Mutating a minibinder against a Mumia methyltransferase

The target is a class I SAM-dependent methyltransferase from an unclassified Mumia, possibly just one domain of it.

Target sequence: MDSHAWDSRYTEQPSPFGDAPNATIVQALGALTSGDALDLACGDGRHAAWLAGQGWQVDAVDFSPVAITAAQRRWGDVGGAVRWIVGDALAWEPGRRYDLVLIAYFQSEQLRTVLDQARTWLTPRGRLVYLGHARENLVYGVGGPRSAAVLPTVASLAGALDSLEVLDLRHVERVTPDGTAYDVLAVAREFPA

Starting minibinder: MTEEEKKEFIERVEKIIEETKELIEEVKDDMSESDLEKLNIVFEDAVKHYEELKKSPNKIEFKALISEFKQTIAYLKLIRKYREKVKK

Predicted starting complex, target first:
Amino acid sequence: MDSHAWDSRYTEQPSPFGDAPNATIVQALGALTSGDALDLACGDGRHAAWLAGQGWQVDAVDFSPVAITAAQRRWGDVGGAVRWIVGDALAWEPGRRYDLVLIAYFQSEQLRTVLDQARTWLTPRGRLVYLGHARENLVYGVGGPRSAAVLPTVASLAGALDSLEVLDLRHVERVTPDGTAYDVLAVAREFPA
Amino acid sequence: MTEEEKKEFIERVEKIIEETKELIEEVKDDMSESDLEKLNIVFEDAVKHYEELKKSPNKIEFKALISEFKQTIAYLKLIRKYREKVKK
Repeated sequence: MDSHAWDSRYTEQPSPFGDAPNATIVQALGALTSGDALDLACGDGRHAAWLAGQGWQVDAVDFSPVAITAAQRRWGDVGGAVRWIVGDALAWEPGRRYDLVLIAYFQSEQLRTVLDQARTWLTPRGRLVYLGHARENLVYGVGGPRSAAVLPTVASLAGALDSLEVLDLRHVERVTPDGTAYDVLAVAREFPA
Repeated sequence: MTEEEKKEFIERVEKIIEETKELIEEVKDDMSESDLEKLNIVFEDAVKHYEELKKSPNKIEFKALISEFKQTIAYLKLIRKYREKVKK
């Protein structure tokens, strides 16, 4: 989805995903010791805002200026805990490292490239967390992208993360008003030195 | 990964692929053309990944592929179950 299509979505519905963070993200991240976090492709900012509320210092990046403006208006800077950044995940570089890199519902054929870049931004204790619609969602699930090319599988994520220590990698079922959506969750870190 | 582990994973995946193919043939006439096309895309991508994985084996990827095929098999068995209800 290009910036213009994403911008239209936010213009027509300023908060398309509601206020609540994704339950899988809460479960995966809620017990982590806070530090510096990157929410890459942050969209409406709900996860960045939630992380800030959990004590994280968050850089929230999205290629859509409309999404960033809407997120900033909705959430503010959360006491200085969130920096809202317009940036393309394929080209943007943070110049620093993070204890958490979150990539949630990033819809791109270039996901492997983004994962390869993002892992280089981890601190020694950092975690890379991916959550998104599974490719199988196209067949059995509701919502999400209609192109297989932008949808990962558990196996494709296993391959993309093969040089990292994979802490969790599984299908996740998400009940929605329209039925069940099928996601994949991956949590990985650098191998201990 | 050991040579024995590789052989075991290959044998498991080959059996699961064959089971999936058999189920697809069994229920394809009970699926819409659109749903069958999407299913074939997903299944064929998984088989392609398996063929590449054999050249550069990875234990986590083998386990992930087995999980993916099992999910597809579960879906196909659900379609078969509905067919039997309609037949009655």

All structures and binding outcomes here come from computed models of the complex, not from measurements.

1. The first mutant is I41W+H49A+Y75I. In the starting design, our template, Ile41 grazes target Ala148, His49 rests on target Ala155, and Tyr75 lies against target Val139 and Tyr140. The mutant is predicted to associate far less readily than the template. It has no reliable pose, and the three mutations cannot yet be told apart.

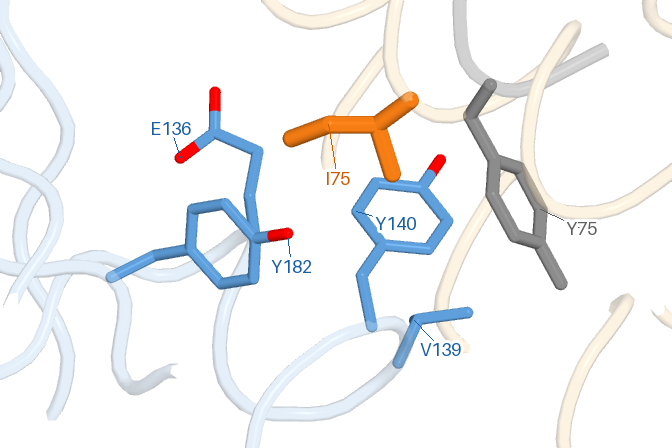
Y75I near target Glu136, Val139, Tyr140 and Tyr182, with the old side chain gray, the new one orange and target residues blue. These views use one predicted model apiece and draw its polar contacts as dashes; the text counts only contacts that most of the models share.

2. Y75I alone replaces the helix 3 tyrosine that touches target Val139 and Tyr140. Predicted affinity stands far above the template's, and this mutant becomes the template. Ile75 meets target Tyr140 and Tyr182, while binder Gln71 leaves Tyr140 and Glu68 loses some contact with target Val154 and Ala155. A compact hydrophobic group probably fits these two rings better. The earlier loss therefore points to I41W, H49A or both.

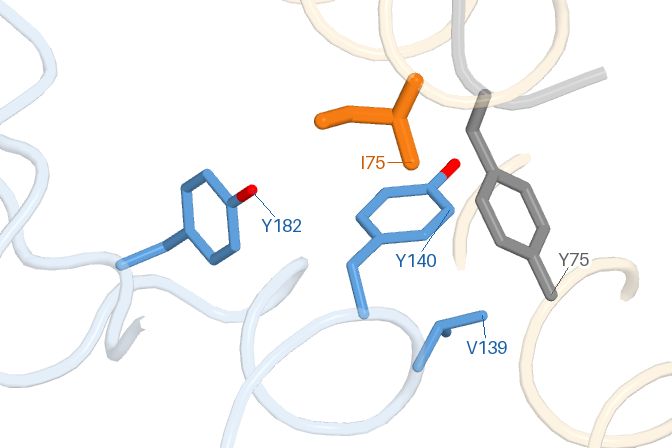
Y75I with target Val139, Tyr140 and Tyr182.

3. V42E+Q71S alters Val42 in helix 2, which touches target Arg135 and Val139, and Gln71 in helix 3, now against target His171. Modelled engagement is greatly reduced, and no dependable complex emerges. A charge beside Val139 could be costly, as could the shorter reach of serine.

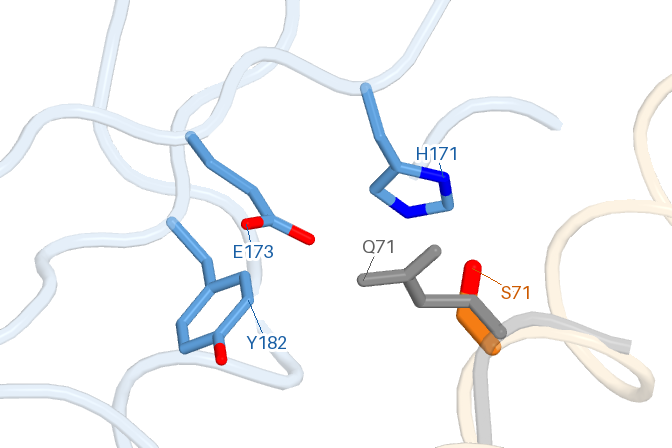
Q71S overlaid on the template's pose, with target His171, Glu173 and Tyr182.

4. E61S shortens a helix 3 glutamate that lies across target Ala158 and Gly159, near the like charge of target Asp162. The models class it as strongly affinity-lowering and cannot place the binder with confidence. Any relief from repulsion seems to be outweighed by losing a side chain long enough to cover those small residues.

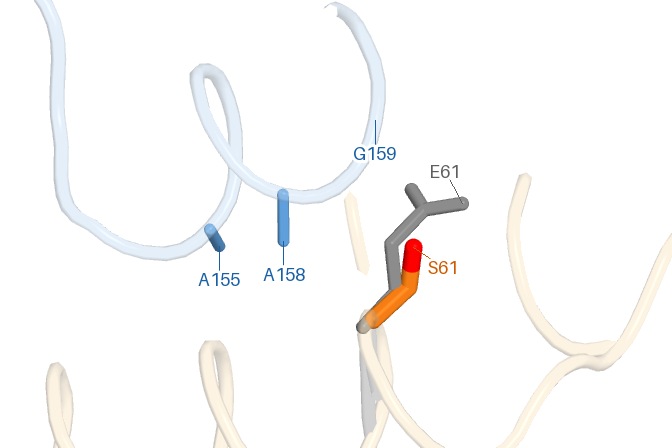
E61S overlaid on the template's pose, with target Ala155, Ala158 and Gly159.

5. D45L replaces the helix 2 aspartate that forms a salt bridge with target Arg135. The result is a large predicted loss of affinity. Leucine still touches the arginine, but the binder shifts, and its residues 68, 71 and 75 lose a hydrogen bond to target Thr153 and contacts with His171 and Tyr182, respectively. The charge pair probably helps position the whole binder.

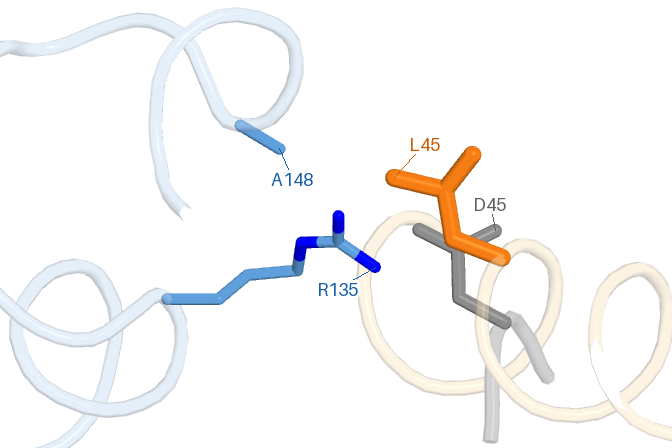
D45L with target Arg135 and Ala148.

6. E61N+I75R changes Glu61, over target Ala158 and Gly159, and Ile75, against target Tyr140 and Tyr182. This mutant is expected to associate much less readily, and its placement is uncertain. Asparagine shortens position 61 and arginine brings charge to a hydrophobic contact, so either could be responsible.

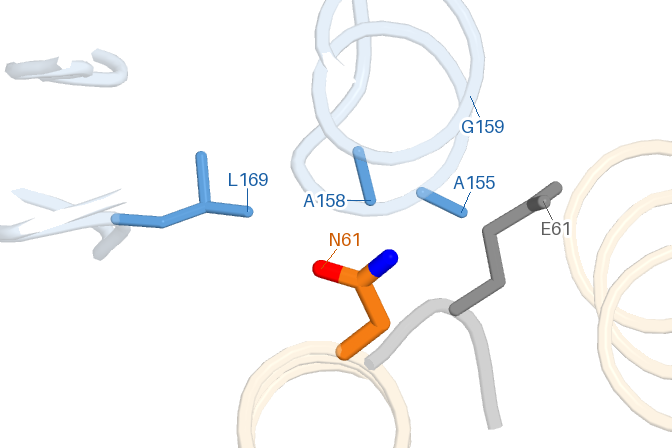
E61N with target Ala155, Ala158, Gly159 and Leu169.

7. E61D keeps the charge but removes one methylene from the side chain covering target Ala158 and Gly159. Computed affinity falls far below the template's, with no trustworthy pose. Charge alone is evidently insufficient, which suggests that glutamate's length matters. Aspartate is also a poorer helix former.

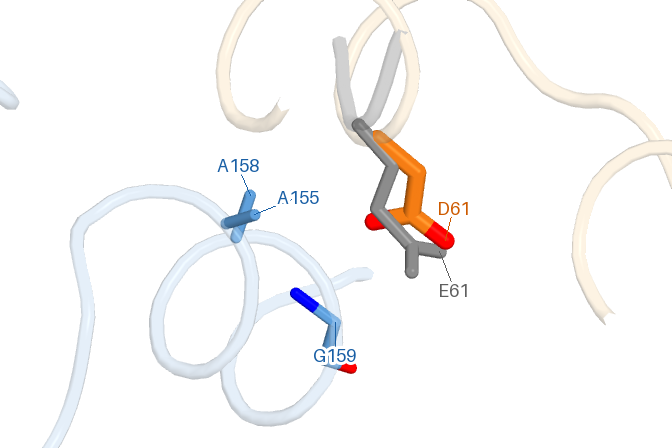
E61D overlaid on the template's pose, with target Ala155, Ala158 and Gly159.

8. H49I+Q71K replaces His49, which contacts target Ala155, and Gln71, which contacts target His171. Predicted engagement is sharply reduced, and the binder finds no convincing position. Both mutants lacking His49 have fared poorly, but each carries other mutations, so the histidine's importance remains unproven.

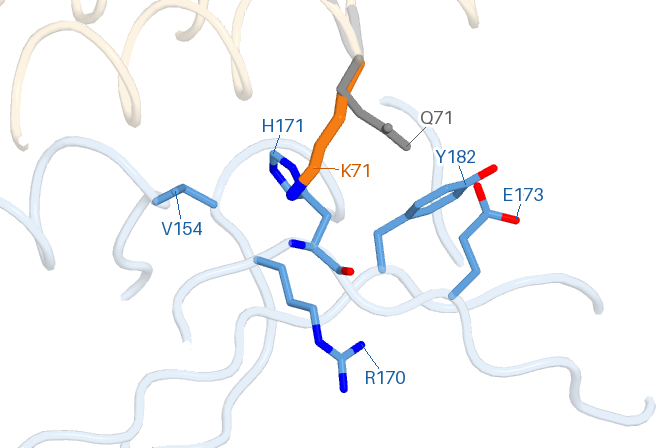
Q71K overlaid on the template's pose, with target Val154, Arg170, His171, Glu173 and Tyr182.

9. L65F+I75T changes two helix 3 residues: Leu65, on target Ala155, and Ile75, on target Tyr140 and Tyr182. The pair is predicted to be strongly affinity-lowering and yields no reliable complex. Phenylalanine may crowd a close contact, or threonine may offer the tyrosines too little hydrophobic surface.

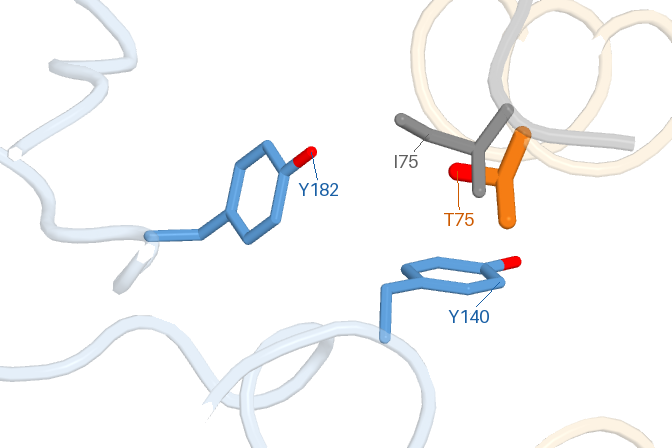
I75T overlaid on the template's pose, with target Tyr140 and Tyr182.

10. D45K+Q71R puts positive charges in place of Asp45, the partner of target Arg135, and Gln71, the neighbor of target His171. A large affinity loss is predicted, with the pose unresolved. Lysine would turn attraction to Arg135 into repulsion, a plausible cause, although Q71R may contribute.

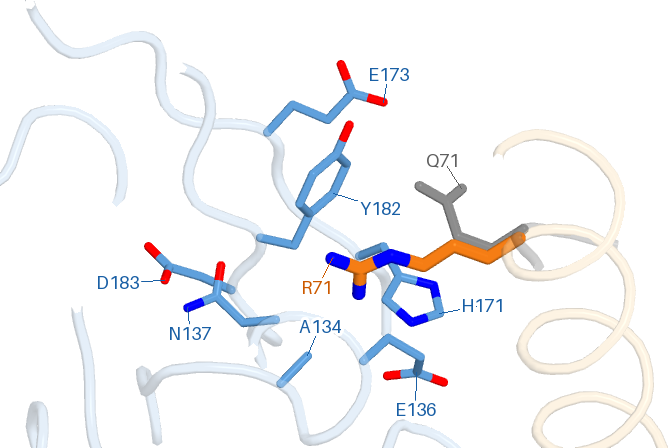
Q71R overlaid on the template's pose, with target Ala134, Glu136, Asn137, His171, Glu173, Tyr182 and Asp183.

11. E61D+Q71I shortens Glu61, over target Ala158 and Gly159, and replaces Gln71 beside target His171. The modelled mutant associates far less readily and lacks a credible pose. E61D behaves this way alone, so we learn only that isoleucine at 71 does not rescue it.

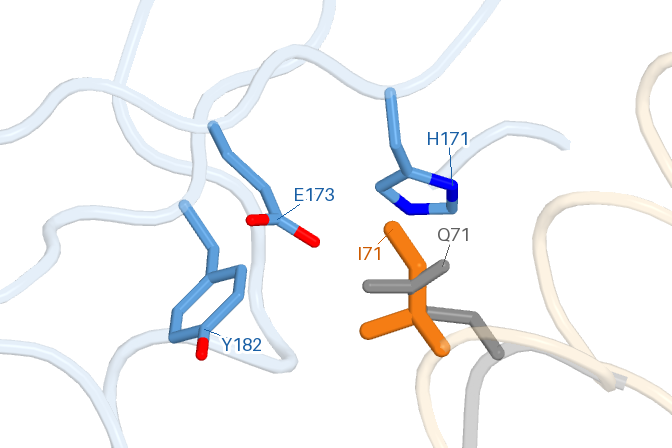
Q71I with target His171, Glu173 and Tyr182.

12. E68A trims a helix 3 glutamate that hydrogen-bonds to target Thr153 and the Ala155 backbone, close to the like charge of target Glu136. Predicted affinity stands below the template's. Alanine only brushes target Glu136, Tyr140 and His171. Binder residues 42, 49 and 60 gain contacts, while 61, 64 and 65 lose theirs with target Gly159 or Ala155. The hydrogen bonds probably keep this stretch of helix seated.

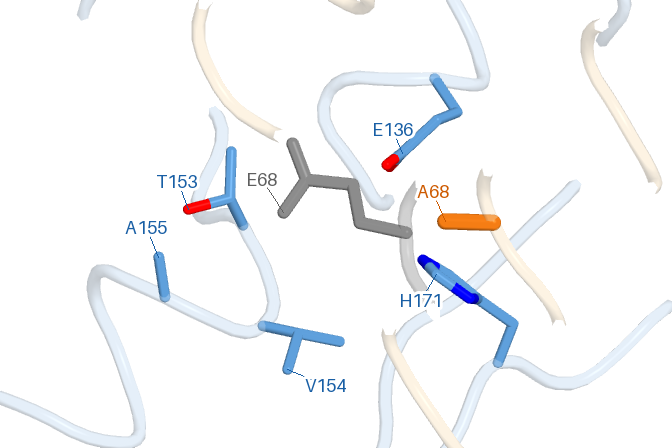
E68A with target Glu136, Thr153, Val154, Ala155 and His171.

13. D35Q+N58K changes Asp35 in helix 2, which hardly reaches target Val139, and Asn58 in a loop, just within reach of target Asp162. Predicted engagement is greatly improved, and this mutant becomes the template. Gln35 hydrogen-bonds to the Val139 backbone and Lys58 forms a salt bridge with Asp162. Binder Val42, Ile60 and Ser67 gain contacts with target Glu136, Val166 and His171, respectively, and binder Lys38 no longer sits near the like charge of target Arg146. The longer side chains seem to turn marginal contacts into useful ones, though their shares cannot be separated.

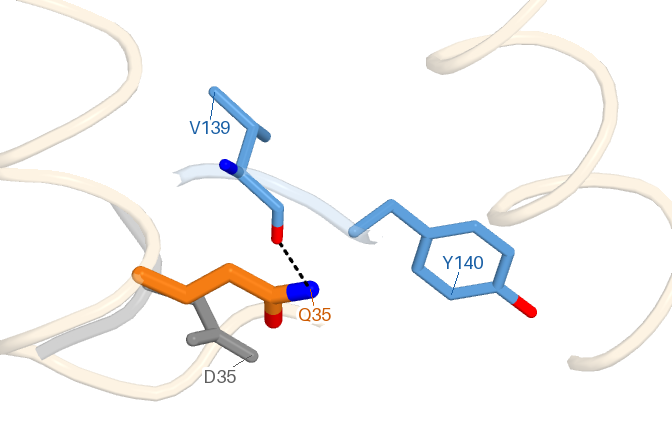
D35Q with target Val139 and Tyr140.

14. L39Y+D45Q alters two helix 2 residues: Leu39, against target Val139, and Asp45, paired with target Arg135. The models rate it as strongly affinity-lowering and settle on no clear pose. Glutamine gives up the salt bridge, like the other replacements at 45, but tyrosine may also be too bulky at 39.

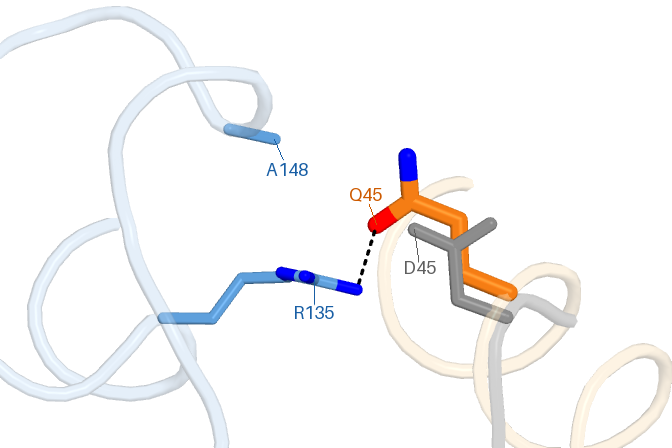
D45Q with target Arg135 and Ala148.

15. Q71L replaces the glutamine that now touches target Glu136 and His171. Predicted affinity is about level, and the template stays. Leucine keeps both contacts and adds target Tyr182. Binder Ile60 gains target Ala158 and Leu169, and Glu68 bonds to the target Val154 backbone, but binder Ser67 loses its hydrogen bonds to His171. These changes may cancel, and the amide at 71 appears dispensable.

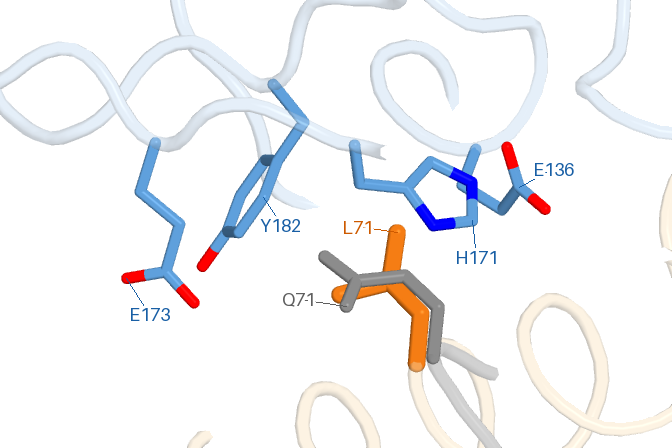
Q71L with target Glu136, His171, Glu173 and Tyr182.

16. E68Q+T72V+E84D changes three helix 3 residues. Glu68 hydrogen-bonds to target Thr153, Thr72 skims target Glu136, and Glu84 has no lasting target contact. The mutant is predicted to associate more readily and is carried forward. Gln68 keeps the Thr153 bond and adds one to the target Ala155 backbone, while Val72 stays marginal and Asp84 stays clear. Binder Gln71 gains target Tyr182, although Gln35 loses its bond to target Val139 and Ser67 loses one to target His171. Keeping hydrogen bonds without a negative charge near Glu136 may help, but no mutant isolates E68Q.

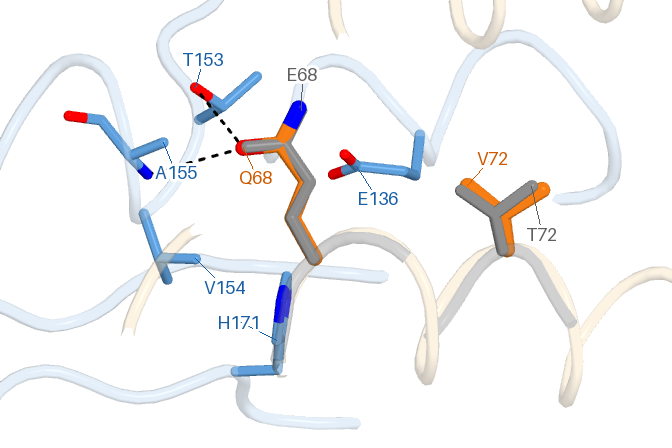
E68Q and T72V with target Glu136, Thr153, Val154, Ala155 and His171.

This last mutant is the best overall. It carries D35Q+N58K+E68Q+T72V+Y75I+E84D, has a confidently modelled interface, and is predicted to bind far better than the starting design.

Final minibinder: MTEEEKKEFIERVEKIIEETKELIEEVKDDMSESQLEKLNIVFEDAVKHYEELKKSPKKIEFKALISQFKQVIAILKLIRKYRDKVKK

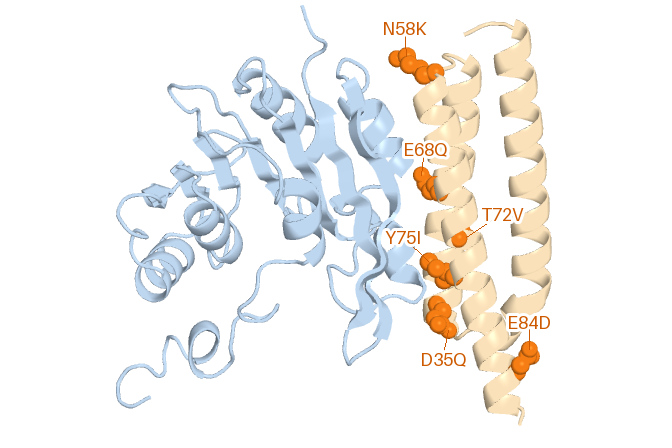
The whole final complex, with the target pale blue, the binder pale orange and side chains that differ from the start as orange spheres.

For this target, the predictions favor a binder that rests on helices 2 and 3. Single mutations give the clearest guidance: aspartate at 45 to pair with target Arg135, glutamate at 61 to cover Ala158 and Gly159, a hydrogen-bonding side chain at 68 for Thr153 and the Ala155 backbone, and a compact hydrophobe such as isoleucine at 75 against Tyr140 and Tyr182. Combined mutations support glutamine at 35 and 68 and lysine at 58, opposite target Asp162. Position 71 accepts glutamine or leucine.

The remaining contacts are less directly tested. Binder Leu39 and Val42 cover target Val139, while His49, Ala64 and Leu65 surround target Ala155. Binder Lys38 meets target Leu138 and the Arg146 backbone, Ile60 meets target Val166, and Ile79 meets target Tyr140.

The predictions argue against removing the negative charge at 45, shortening 61, stripping the polar group from 68, or returning to tyrosine at 75. Extra bulk at 39, 41 or 65, charge at 42, replacement of His49, serine or a positive charge at 71, and polar residues at 75 all call for caution, though each appears only alongside other mutations.